The site on this ArnR1-like winged helix-turn-helix domain from Methanobrevibacter is mostly polar. It joins helices rich in serine and threonine to a loop bearing arginine and lysine, so an antibody Fv has to make up for the water it strips from hydroxyls, backbone groups and charges. All structures and binding effects described here are computed, not measured.

Target: MDEKEMYEILGYIKISPYRTETLKAINNELKMPSEIAKEINISTSQVSAALSDLKKKNLVICVNEEVRKGRLYKCTDLGKEILKKI

Starting design: VH: EVQLVESGGGLVQPGGSLRLSCAASGFTDSDSDMHWVRQAPGKGLEWVASIDGFEGVTSYADSVKGRFTISADTSKNTAYLQMNSLRAEDTAVYYCARDAEYDPDSDDFDGYIAYWGQGTLVTVSS VL: DIQMTQSPSSLSASVGDRVTITCRASQSIDIDVAWYQQKPGKAPKLLIYSATKLQSGVPSRFSGSRSGTDFTLTISSLQPEDFATYYCQQSFLFYNYETFGQGTKVEIK

In silico complex, binder last:
Amino acid sequence: MDEKEMYEILGYIKISPYRTETLKAINNELKMPSEIAKEINISTSQVSAALSDLKKKNLVICVNEEVRKGRLYKCTDLGKEILKKI
Amino acid sequence: EVQLVESGGGLVQPGGSLRLSCAASGFTDSDSDMHWVRQAPGKGLEWVASIDGFEGVTSYADSVKGRFTISADTSKNTAYLQMNSLRAEDTAVYYCARDAEYDPDSDDFDGYIAYWGQGTLVTVSS
Amino acid sequence: DIQMTQSPSSLSASVGDRVTITCRASQSIDIDVAWYQQKPGKAPKLLIYSATKLQSGVPSRFSGSRSGTDFTLTISSLQPEDFATYYCQQSFLFYNYETFGQGTKVEIK
């Protein structure tokens, strides 16, 4: 990824407190939306929207896409790079 | 007040099709799971299908898999059950159901059905 | 598949009796059990969630408990409006299927 793309992703993340706090709450762990919501004190709907946004940018992945309940998210390598800069 | 209202039930011949609708109103959150649960005359509750409110992941009971399709239209706050290749054993009251809305003050995970419609009768008979 | 084996299938009781209904899961499901009451011609009503937590508006004579994979609904002093059919349900996290017990009909003695 070139430097311009990296800065565009950083801007996309930093403009949203929900995207920023969601990514930070996951960190190097596996977490469910409800765990993240409790940790950062926002609704699960807000967390789910942030996770969708982060997933579109390849910053997080769901490791168990096939399940309806208990979906677990972790940061990708790119997401970990973004974490270092926020 | 929160409300779930089913419609679309009726009499249908074996092999026929029906589409059930469930209109939801009064909910503050659109991301709770939606379910269809049926009850044959004089029998217990049988889960039929569910759809996730966030990513639209679906799941089905083995007895209906391949014949029934659950879907949702979030712009209308409505869930649907498309029932194809109906059989006599599909005769039941079909309930729409919805999970509790998330409570951030709760220490527990919220994966349980809290709201039920009044049901719509499907009769599959020649 | 997770099976929920509910017992008894029916019972007769008098007003004021203590009533106990049990539900056994075929595997560990943590606390992911709910209990419902259903009266004839009516939709089910949630009583207990997360095995032990009382839903808002439900009388305190209803309680739930867990021991391993055994779950119990207790009505401490049966009232006339409690004659109904009761169902347990598993909603285990990471499991896409919902499973109801077979039901317990509580009848007047």

Binder residues are marked VH or VL and numbered sequentially along each chain, not by an antibody scheme. Unmarked residues are the target's. Each mutant is made from and compared with the template, the best design up to that point.

In VH Asp52→Trp + VL Ser91→Glu, the aspartate being replaced lies against Arg68 and the serine hydrogen-bonds to Lys69. The pair, applied to this binder, yields a looser predicted binder. No reliable pose emerges. Either larger side chain could crowd the basic loop.

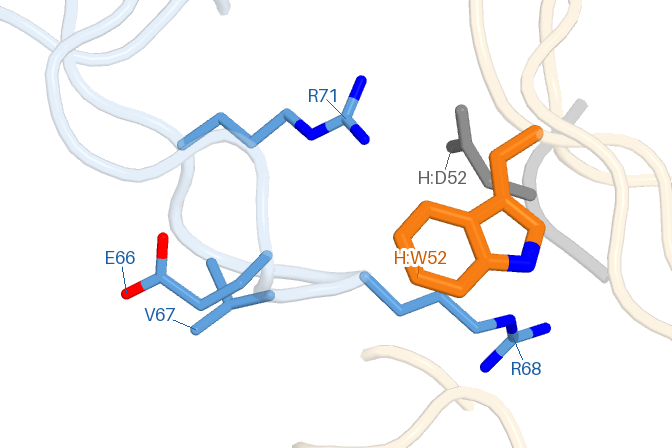
VH Asp52→Trp near Glu66, Val67, Arg68 and Arg71, with the old side chain gray, the new one orange and target residues blue. Dashes in these pictures mark polar contacts in a single prediction; the text counts only contacts that most of the models share.

VH Asp31→Met + VH Ser32→Ile + VH Glu101→Asp changes three residues, of which only VH Asp31 holds the target steadily, at Ser45. This mutant is expected to bind far more avidly and becomes the template. VH Met31 has no steady contact and VH Ile32 grazes Ser45, but VH Asp101 hydrogen-bonds to both backbone and side chain of Ser45, against which VH Asp29 now rests. The shorter carboxylate may suit the exposed donors at this helix's start, though the mutations are not tested apart.

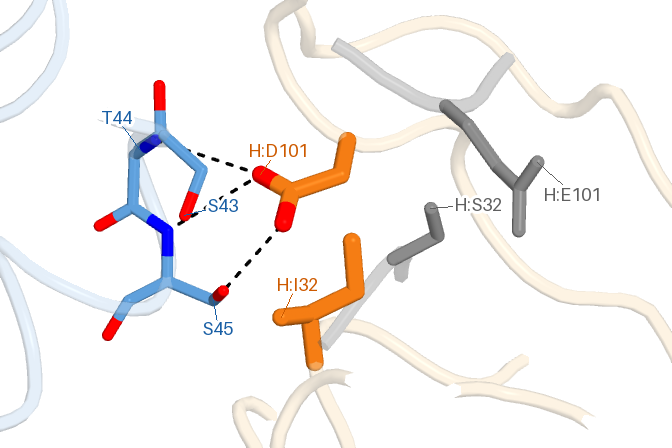
VH Glu101→Asp and VH Ser32→Ile beside Ser43, Thr44 and Ser45.

VH Ile32→Arg + VL Leu93→Val replaces that grazing isoleucine and a leucine lying on Met32, Lys69 and Gly70. Predicted affinity falls steeply. The arginine only brushes Thr44, while the valine loses Met32 and scarcely reaches the other two. Hydrogen bonds from VH Asp101 to Ser45 and VL Ser91 to Lys69 also go, suggesting that both ends of the interface loosen.

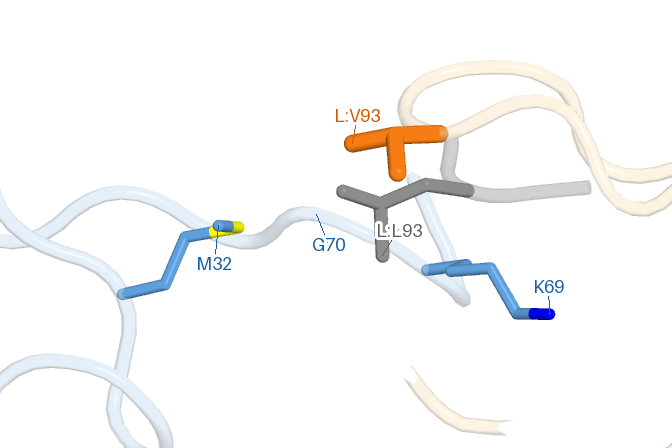
VL Leu93→Val with Met32, Lys69 and Gly70.

VH Val57→Glu puts an acid where valine rests against Arg68. Here the mutation sharply lowers predicted binding, leaving no dependable pose. An arginine neighbor does not guarantee a salt bridge: the valine may cover its aliphatic stem, and Glu65 and Glu66 nearby could repel an acid.

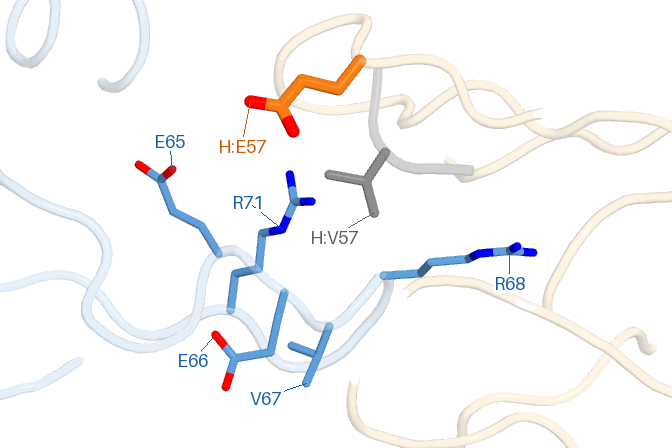
VH Val57→Glu near Glu65, Glu66, Val67, Arg68 and Arg71.

In VH Ser59→Val + VH Tyr102→Trp, the serine hydrogen-bonds to Arg68 and the tyrosine contacts Ala37, Lys38 and Thr44. The result is a looser binder in the model. Tryptophan spreads onto Ile42 and Ser43 and makes a backbone bond with Thr44, but valine can only lean on Arg68. VH Asp52 leaves Arg68, and VL Phe94 loses its backbone bond to Lys69. The extra helix coverage apparently fails to offset losses at the loop.

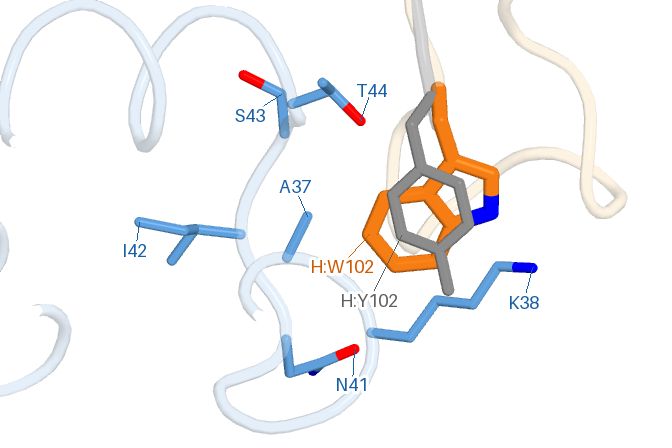
VH Tyr102→Trp among Ala37, Lys38, Asn41, Ile42, Ser43 and Thr44.

VL Leu93→Trp enlarges the residue that covers Met32, Lys69 and Gly70. This mutant is expected to bind far less avidly than the template. It cannot be placed with confidence, plausibly because a rigid indole overfills the space leucine occupies.

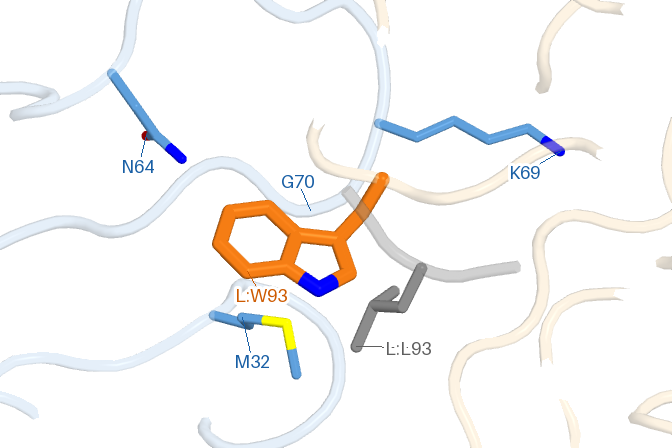
VL Leu93→Trp near Met32, Asn64, Lys69 and Gly70.

VH Glu55→Asp shortens a side chain that forms salt bridges with Lys55 and Arg71 while sitting near Glu65. Predicted affinity drops a long way, and the pose becomes uncertain. The charge is unchanged, so reach probably matters.

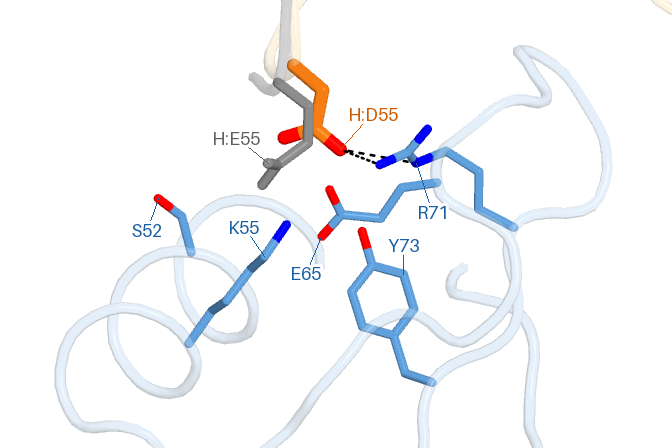
VH Glu55→Asp near Ser52, Lys55, Glu65, Arg71 and Tyr73.

VL Tyr97→Glu replaces a ring that only skims Lys69. Here the mutation raises predicted binding, and the mutant becomes the template. Glutamate skims Lys69 too, so contacts do not explain the gain. Longer-range attraction to the basic loop is one possibility.

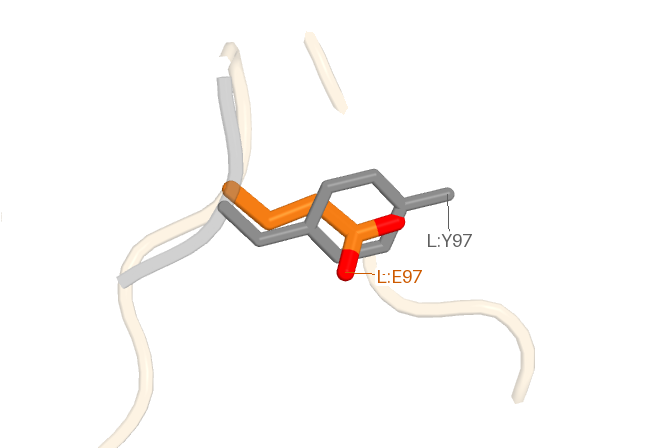
VL Tyr97→Glu, with no target residue close enough to be drawn.

VH Asp52→Arg + VH Gly53→Pro changes the aspartate against Arg68 and a glycine with no steady contact. Together they yield a tighter predicted binder, the new template. Arginine still lies on Arg68 and adds hydrogen bonds to its backbone and to Ser48, despite the like charge of Arg71 nearby. VH Ser30 gains Ser45, while VH Glu55 loses its bridge to Lys55. Arginine's reach between helix and loop may help, as may stiffening of CDR-H2 by the proline, which itself stays off the target.

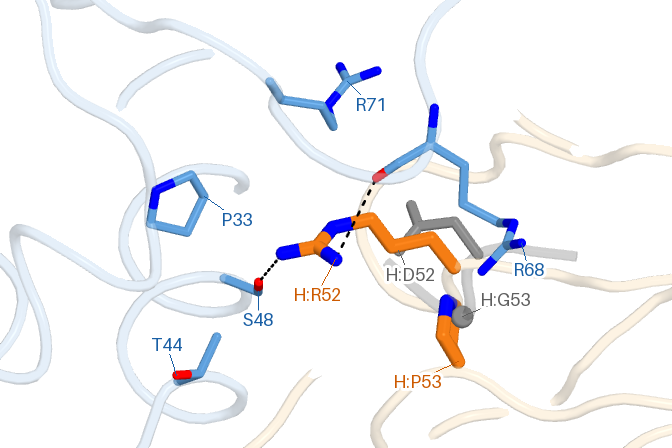
VH Asp52→Arg and VH Gly53→Pro with Pro33, Thr44, Ser48, Arg68 and Arg71.

In VH Asp108→Ser + VL Ser91→Tyr, the aspartate has no steady partner and the serine bonds to Lys69 through its backbone. The mutant is expected to bind less avidly. That backbone bond survives and VH Ser108 stays free, but VH Arg52 loses Ser48 and VH Asp101 loses the Ser45 backbone. The tyrosine's bulk may shift the binder.

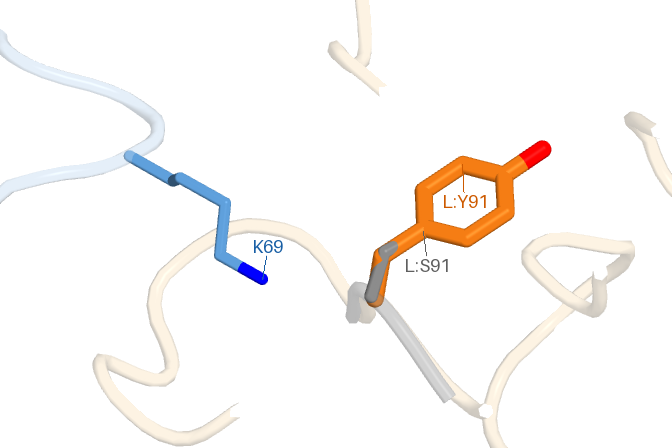
VL Ser91→Tyr beside Lys69.

VH Phe109→Pro + VL Ser91→Tyr combines the same VL mutation with replacement of a phenylalanine that has no steady contact in this template. Predicted affinity falls heavily. Proline brushes Ser34 and the Lys69 backbone bond persists, but VH Asp101 loses its bonds to Thr44 and Ser45. Proline may distort CDR-H3.

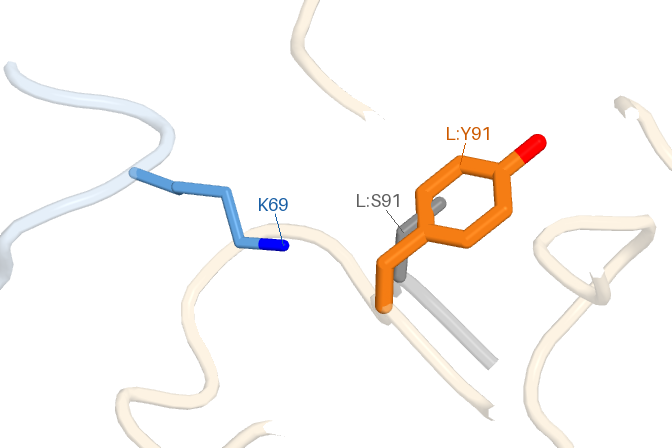
VL Ser91→Tyr next to Lys69.

VH Gly56→Ser + VL Ser91→Tyr pairs it instead with a change at a glycine clear of the target. Here the combination lowers modelled binding. VH Ser56 finds no partner, the Lys69 bond remains, and VL Asn96 slips off Val67. The tyrosine is common to these three weaker mutants and is the natural suspect, though it is never tested alone.

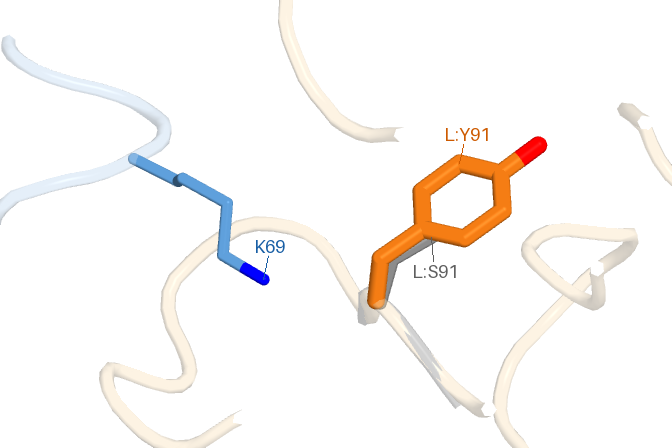
VL Ser91→Tyr and the target's Lys69.

In VH Ser30→Asp + VH Met31→Asp + VH Gly111→Ser, the serine contacts Ser45 and bonds to it through its backbone, the methionine grazes Ser45, and the glycine grazes Lys69. These mutations yield a looser predicted binder. Both aspartates hydrogen-bond to Thr44, VH Asp31 also bonds to Ser48, and VH Ser111 still just reaches Lys69. However, VH Arg52 loses its bond to Ser48 and its packing on Arg68, so the new bonds may come at the expense of better ones.

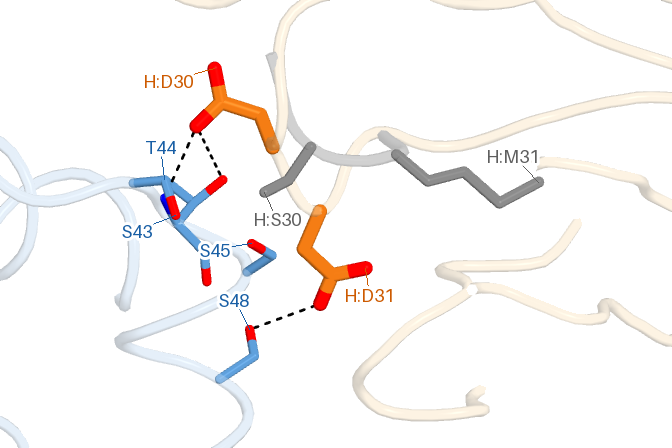
VH Ser30→Asp and VH Met31→Asp with Ser43, Thr44, Ser45 and Ser48, the old binder laid onto the new pose.

VH Ser30→Trp + VH Asp108→Ser again changes the serine on Ser45 and the unpartnered aspartate. This mutant is expected to bind more avidly and becomes the template. Tryptophan lies across Ser45, Gln46 and Ala49, while VH Ser108 makes no steady contact. VH Phe54 gains a backbone bond to Ser52, and VH Ser59 bonds to Arg68. Covering the helix face with a broad ring is a plausible cause, but a share for VH Ser108 cannot be excluded.

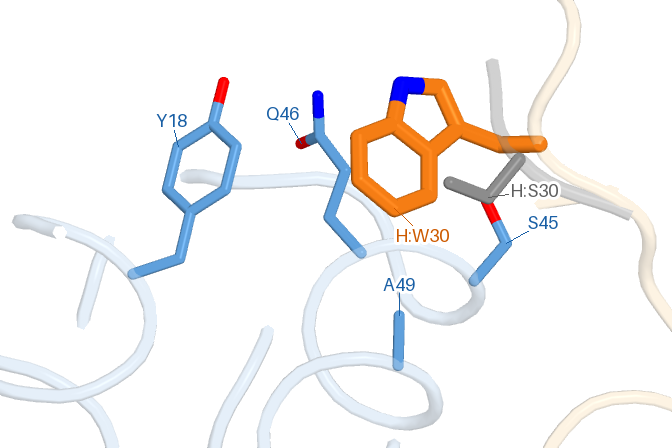
VH Ser30→Trp with Tyr18, Ser45, Gln46 and Ala49.

VH Asp33→Leu + VH Ser59→Ile replaces a salt bridge and a hydrogen bond to Arg68 with hydrocarbon. Predicted affinity falls sharply, with no trustworthy pose. The guanidinium probably needs polar partners when enclosed.

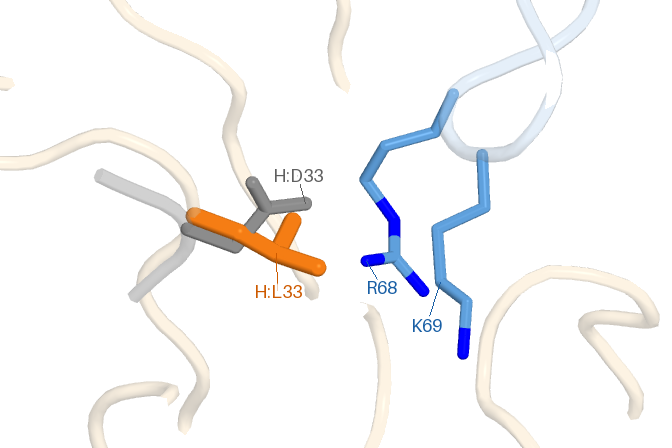
VH Asp33→Leu near Arg68 and Lys69, the mutant laid onto the earlier design's pose.

VH Val57→Trp + VH Gly111→Asp enlarges the valine on Arg68 and the glycine grazing Lys69. Here the pair greatly lowers predicted binding, and no pose is well defined. As with glutamate at VH 57, a longer side chain may not fit, although the aspartate could also be responsible.

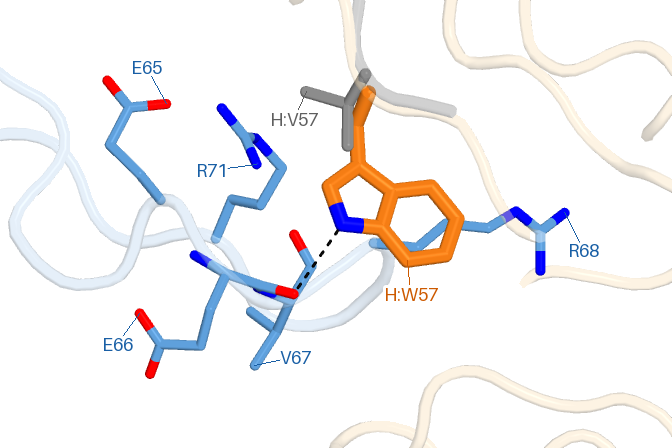
VH Val57→Trp near Glu65, Glu66, Val67, Arg68 and Arg71.

VH Tyr102→Asp + VH Gly111→Ser changes the ring on Ala37 and Lys38 and that same glycine. The pair yields a much looser predicted binder. VH Ser111 merely brushes Lys69. VH Asp102 leaves Ala37 and Lys38 to bond with Thr44, while VH Asp101 loses its bonds to the Thr44 and Ser45 backbone. The adjacent acids may compete for the same donors.

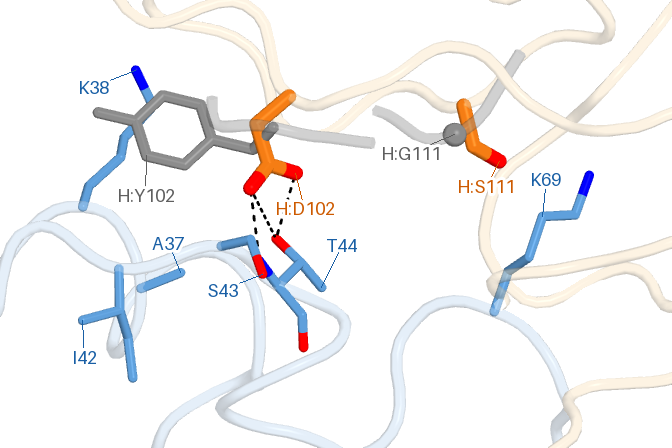
VH Tyr102→Asp and VH Gly111→Ser with Ala37, Lys38, Ile42, Ser43, Thr44 and Lys69.

The best design carries VH Ser30→Trp + VH Asp31→Met + VH Ser32→Ile + VH Asp52→Arg + VH Gly53→Pro + VH Glu101→Asp + VH Asp108→Ser + VL Tyr97→Glu. It is predicted to bind far better than the start, with a confidently modelled interface.

Final design: VH: EVQLVESGGGLVQPGGSLRLSCAASGFTDWMIDMHWVRQAPGKGLEWVASIRPFEGVTSYADSVKGRFTISADTSKNTAYLQMNSLRAEDTAVYYCARDADYDPDSDSFDGYIAYWGQGTLVTVSS VL: DIQMTQSPSSLSASVGDRVTITCRASQSIDIDVAWYQQKPGKAPKLLIYSATKLQSGVPSRFSGSRSGTDFTLTISSLQPEDFATYYCQQSFLFYNEETFGQGTKVEIK

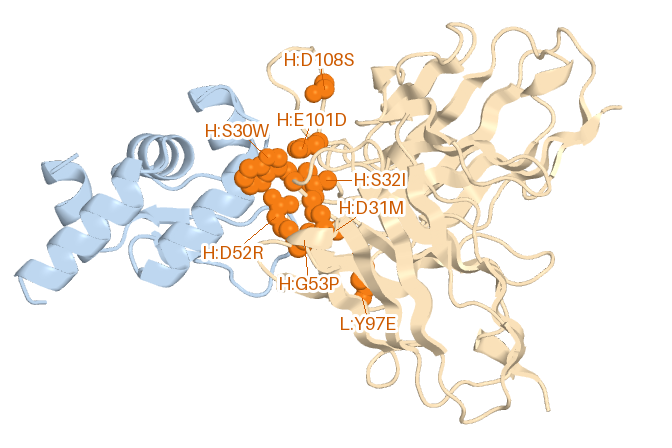
The final complex, with the target pale blue, the binder pale orange and side chains that differ from the start as orange spheres.

On the helices, the predictions favor a short acid at VH 101 for Thr44 and Ser45, a broad aromatic at VH 30, and tyrosine at VH 102 over Ala37 and Lys38. Arginine at VH 52, followed by proline, links Ser48 to the loop, and VH 55 needs glutamate's length beside Ser48 and Arg71. Around Arg68 they favor acids at VH 33 and VL 98, a hydroxyl at VH 59, compact valine at VH 57 and backbone bonding by VL Asn96. Around Lys69 they favor small VL Ser91, medium-sized VL Leu93, the backbone bond of VL Phe94 and an acid at VL 97. They disfavor extra bulk at VH 57, VL 91 and VL 93, hydrocarbon in place of Arg68's polar partners, proline at VH 109, and added acids that displace existing bonds on the helix. Many of these preferences rest on combined mutations and are less certain for any single position.